# Reading a minibinder interface on a fungal thioesterase

The surface we are looking at is the exposed side of a helix near the target's N-terminus, together with the edge of a neighboring strand. The target is a Basidiomycota thioesterase/thiol ester dehydrase-isomerase, possibly just one domain of it, and the binder is a 90-residue miniprotein.

Target sequence: MSEERNGPKADELVASIEQLSSQIVASSPIYNFVLQNVQIEQASSGGVTALLPLTDRHSNSKAILHGSVTATLVDWIGGLVIAAASSSPLQAKRGVSLDIHISYIGAAKAGQDLRIEGRADKVGRSIAFIAVRLTAYDKGTNTNGRLVATATHNKFIA

Starting binder sequence: HEVVEIDATDVDEAAERARSALASLRARHPSASTATVTVTRRVGDRVQTVLERRNQLSDDRIPNRIAAFIKAFLPDLDPADEIRVVIEVN

Every structure here is predicted, and every effect on binding is computed from those models rather than measured.

The target's helix presents acidic D11 and E18, a small nonpolar patch at V14 and A15, and polar Q19 and S22. Its strand offers backbone groups from Q39 to E41. We compare each variant with the baseline, the best design up to that point. Substitutions are always in the binder.

## The binder's second helix

We begin with N to H at position 64 and A to Y at position 72. The asparagine grazes target D11, and the alanine brushes target A15 and Q19. Together they are predicted to diminish binding sharply, and the model cannot place the binder reliably. Tyrosine may be too large for the space, though the histidine could also be responsible.

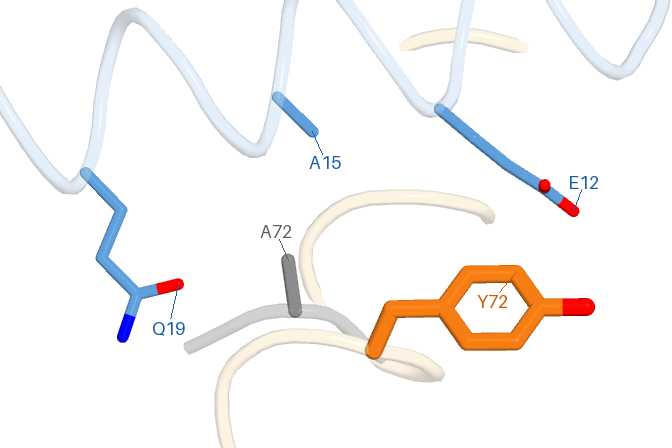
A to Y at position 72, overlaid on the baseline pose near target E12, A15 and Q19, with the old side chain gray, the new one orange and target residues blue. The close-ups each come from a single predicted structure, whose polar contacts are dashed; the text follows the consensus of the predictions, so the two can differ.

Next come A to S at position 8, which has no consistent contact with the target, and F to I at position 69, whose ring rests on target V14, A15 and E18. This variant is predicted to boost binding and becomes the baseline. I69 touches only target A15, but binder A72 gains a backbone hydrogen bond to target Q19, and F73 reaches target S22. Perhaps the smaller side chain lets the helix settle, although we cannot exclude a role for the serine.

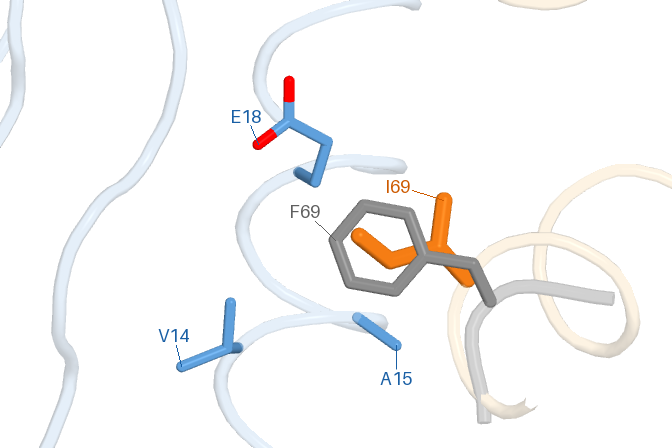
F to I at position 69, beside target V14, A15 and E18.

Now take F to I at position 73, where the ring lies across target E18, Q19 and S22. The substitution is predicted to be harmless, with no real gain, so we keep phenylalanine. Isoleucine reaches only target Q19, which suggests that the ring's other contacts add little.

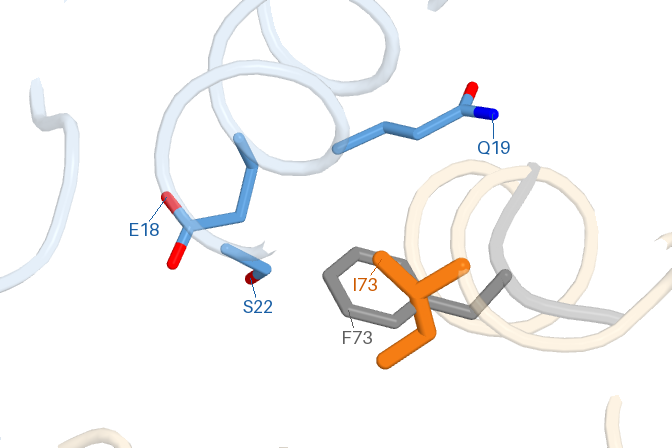
F to I at position 73, facing target E18, Q19 and S22.

Near the start of the helix, we try P to D at position 63 and N to E at position 64. The proline makes no lasting contact, and the asparagine skims target D11. The pair is computed to be unfavorable, and the binding mode becomes uncertain. Added negative charge near that aspartate is a plausible cause.

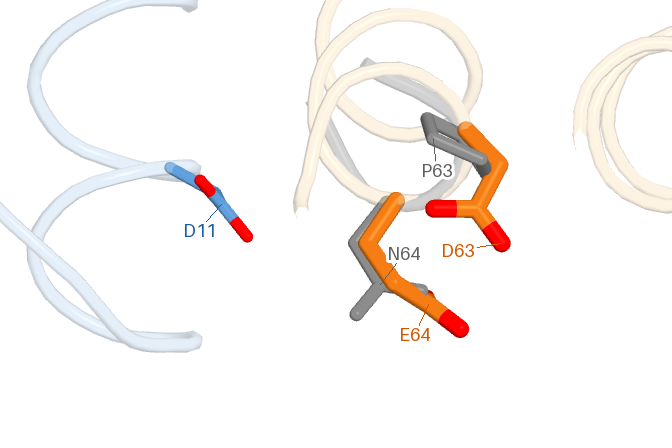
P to D at position 63 and N to E at position 64, near target D11.

What about A to G at position 68 with F to L at position 73? The alanine sits against target D11, and the ring covers target E18, Q19 and S22. This is predicted to be very harmful, leaving no dependable docking. Glycine removes a methyl group and tends to loosen helices, but leucine's share is unknown.

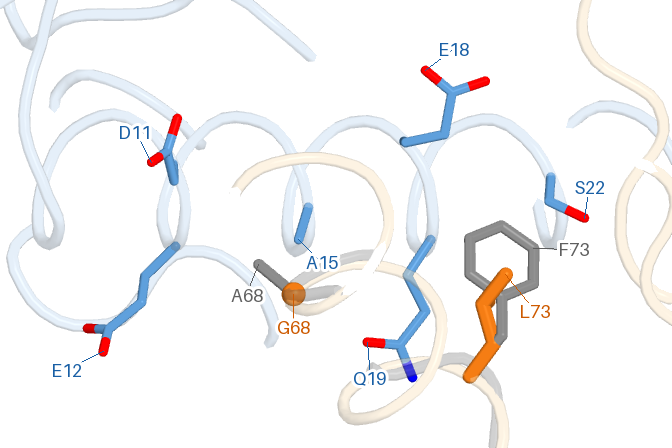
A to G at position 68 and F to L at position 73, overlaid on the baseline pose along the target helix from D11 to S22.

## The arginines and the middle of the helix

Binder R53, on the third strand, forms a salt bridge with target E18, leans on Q39 and hydrogen-bonds to the I40 backbone. Binder R65, on the helix, pairs with target D11, lies against V14 and hydrogen-bonds to the E41 backbone. We make R to L at position 53 and R to G at position 65. Predicted binding is greatly diminished, with no trustworthy arrangement of the chains. Neither replacement can supply the charge or the side-chain hydrogen bonds.

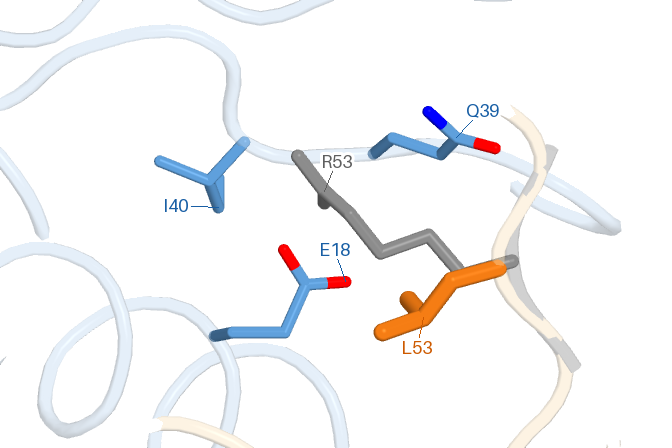
R to L at position 53, overlaid on the baseline pose by target E18, Q39 and I40.

Suppose we use R to K at position 65, the partner of target D11, and I to V at position 69, which covers target A15. The result is computed to be strongly unfavorable, and the binder's placement is unresolved. Lysine keeps the charge but may not bridge an acid and a backbone as arginine's broad guanidinium group does. Valine also trims the nonpolar contact.

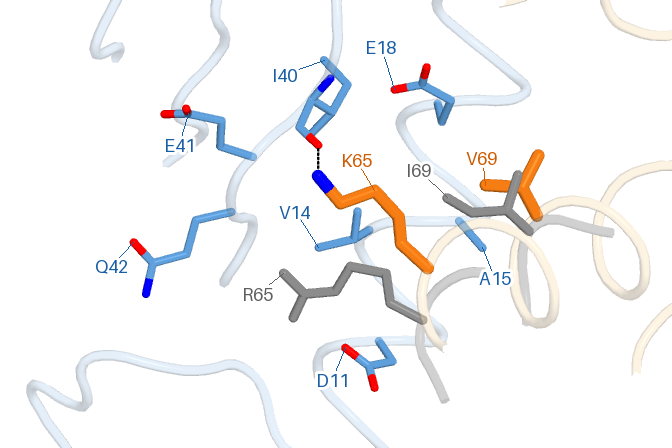
R to K at position 65 and I to V at position 69, near target D11, V14, A15 and E41.

Both residues in the next variant border target D11, the first only lightly: N to V at position 64 and A to P at position 68. They are predicted to be very harmful, and no convincing complex emerges. Proline lacks the backbone NH a helix needs, so distortion is a likely contributor.

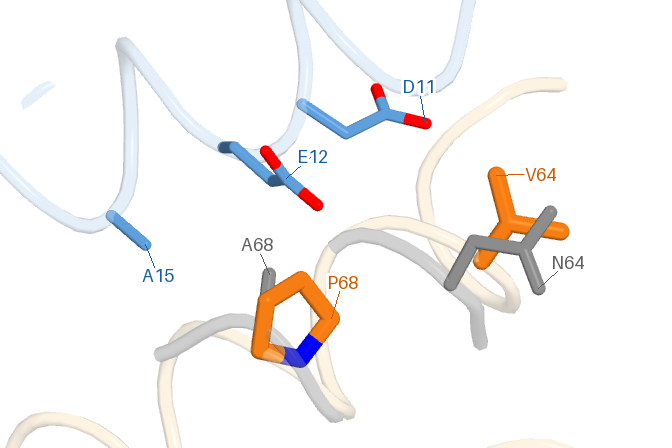
N to V at position 64 and A to P at position 68, near target D11, E12 and A15.

We return to the salt bridges with target E18 and D11, using R to Q at position 53 and R to K at position 65. This variant is predicted to diminish binding severely, and its orientation is in doubt. Polar replacements apparently cannot stand in for both arginines at once.

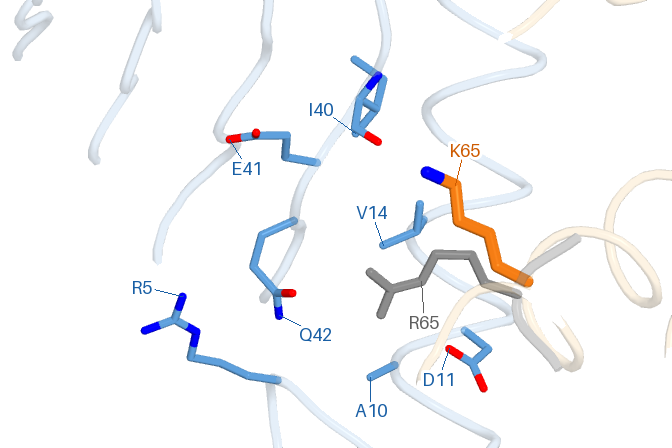
R to K at position 65, overlaid on the baseline pose near target D11, V14 and E41.

Now consider R to Y at position 65, which links target D11 and E41, with F to L at position 73, over target E18, Q19 and S22. The combination is computed to be highly unfavorable, without a well-defined fit. Tyrosine cannot form the salt bridge, and again we cannot separate out the leucine.

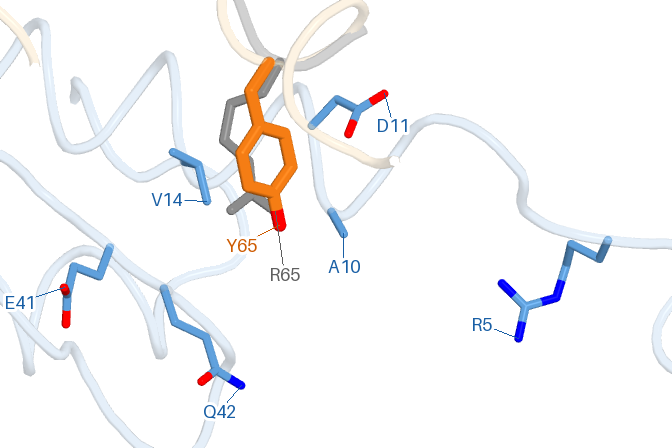
R to Y at position 65, among target D11, V14, E41 and Q42.

Here is a single substitution, I to D at position 69, where isoleucine rests on target A15. It is predicted to be very harmful, and the model loses its hold on the binding mode. Aspartate would put a charge on a nonpolar patch flanked by acids, probably paying for both lost water and repulsion.

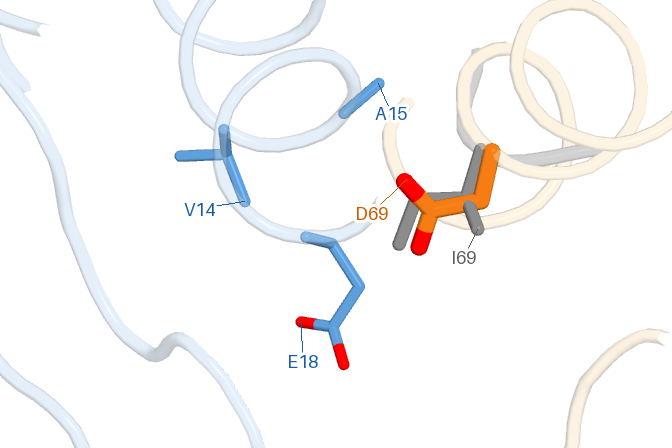
I to D at position 69, overlaid on the baseline pose by target V14, A15 and E18.

Next, R to S at position 53 and R to W at position 65 replace the partners of target E18 and D11. Binding is predicted to diminish steeply, with no reliable placement. Serine is short and tryptophan bulky, and both presumably leave those acids unpaired.

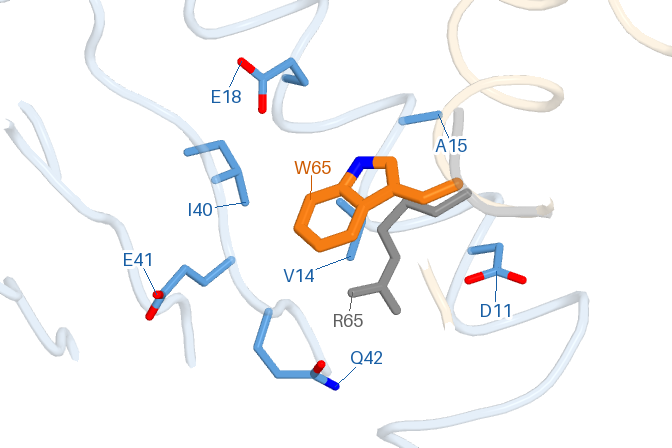
R to W at position 65, overlaid on the baseline pose near target D11, V14 and E41.

We then try N to L at position 64, at the fringe of target D11, and I to L at position 69, against target A15. The computation finds this strongly unfavorable, and docking is uncertain. The contacts offer no clear explanation, though side-chain shape at 69 or polarity at 64 could matter.

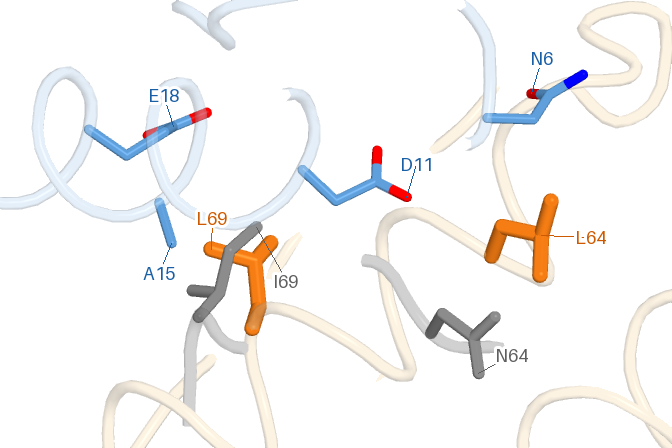
N to L at position 64 and I to L at position 69, near target N6, D11, A15 and E18.

## The helix's C-terminal half and the strands

Back over target E18, Q19 and S22, we make F to M at position 73. This is predicted to boost binding greatly, and it becomes our baseline. Methionine keeps the same neighbors, while binder R65 gains a hydrogen bond to the backbone of target R5. A flexible, unbranched chain may follow this surface better than a rigid ring or branched isoleucine.

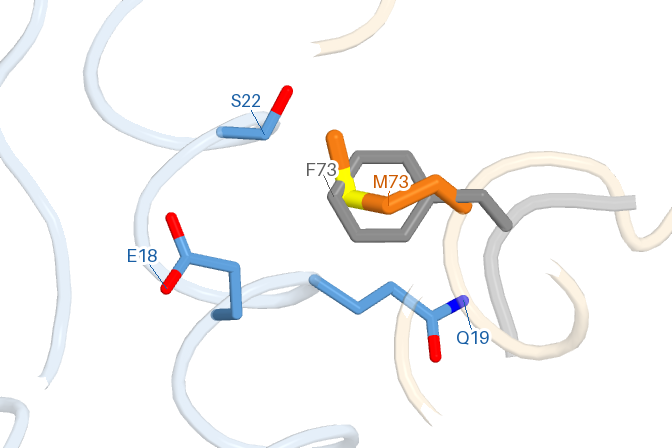
F to M at position 73, against target E18, Q19 and S22.

On the third strand, we make L to Y at position 51 and R to H at position 54. The leucine just grazes target E18. The arginine makes a backbone hydrogen bond to target Q39 and a salt bridge with target D113, while sitting near the positive charge of target K139. The pair is predicted to be very harmful, and the complex is poorly defined. Shorter, mostly neutral histidine probably forfeits the salt bridge, and tyrosine may add crowding.

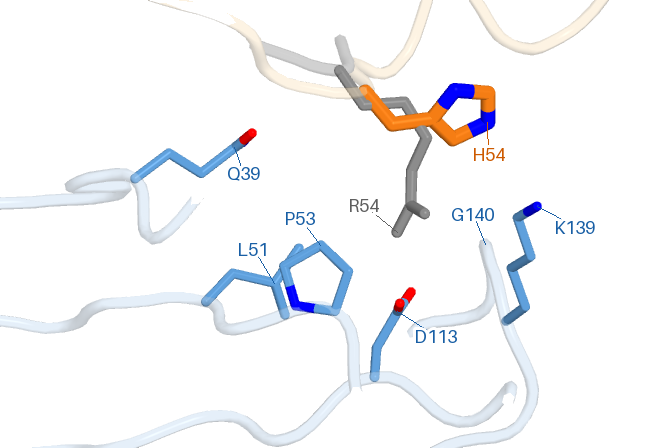
R to H at position 54, overlaid on the baseline pose near target Q39, D113 and K139.

Now we combine A to V at position 68, against target D11, with I to V at position 69, against target A15. This is computed to be highly unfavorable. V68 touches target D11 and E12, and V69 still meets A15, but binder R65 loses its bond to target R5 and M73 leaves target S22. Adjacent beta-branched residues may shift the helix enough to disturb both.

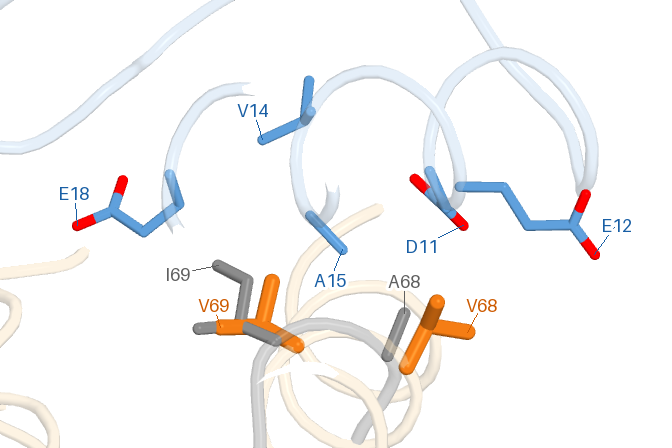
A to V at position 68 and I to V at position 69, along target D11, E12, V14, A15 and E18.

We turn to V to T at position 43, on the second strand with no regular target contact, and P to S at position 75, in a loop brushing target Q19. These are predicted to be helpful, and both are kept. The contacts at these positions stay the same, so they do not explain the gain.

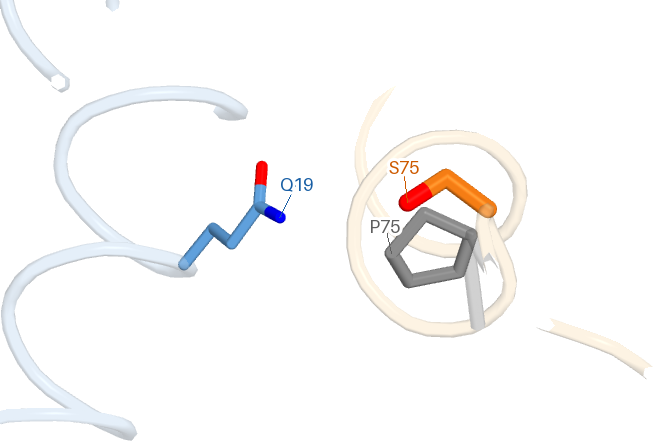
P to S at position 75, near target Q19.

## The whole interface

That variant is the best overall, with a confidently modelled interface and much better predicted binding than the start. It carries S8, T43, I69, M73 and S75.

Final binder sequence: HEVVEIDSTDVDEAAERARSALASLRARHPSASTATVTVTRRTGDRVQTVLERRNQLSDDRIPNRIAAIIKAMLSDLDPADEIRVVIEVN

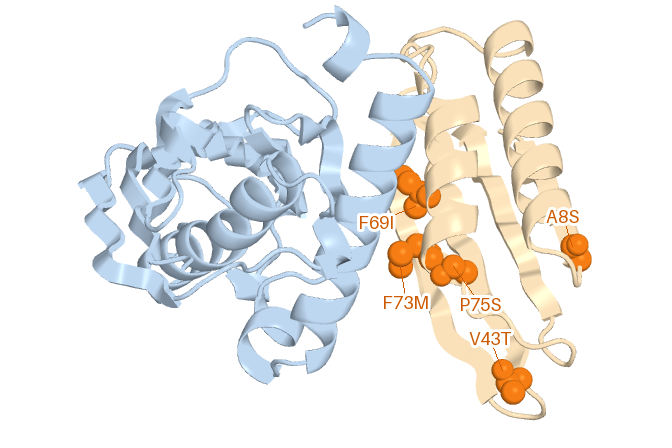
The final complex, with the target pale blue, the binder pale orange and side chains that differ from the start as orange spheres.

So what does this target want? The predictions favor arginines at binder positions 53 and 65, each joining a target acid, E18 or D11, to the target's strand backbone. Binder R54 adds a salt bridge to target D113, and R61 and R65 hydrogen-bond to target Q42. Because the arginines were only replaced in paired substitutions, their individual importance remains an inference.

Along the helix, the models favor small alanines at 68 and 72, nonpolar isoleucine at 69 over target A15, and flexible methionine at 73 across target E18, Q19 and S22. They argue against an acid at 69 and, less directly, against acids at 63 and 64, bulk at 72, and glycine, proline or valine at 68.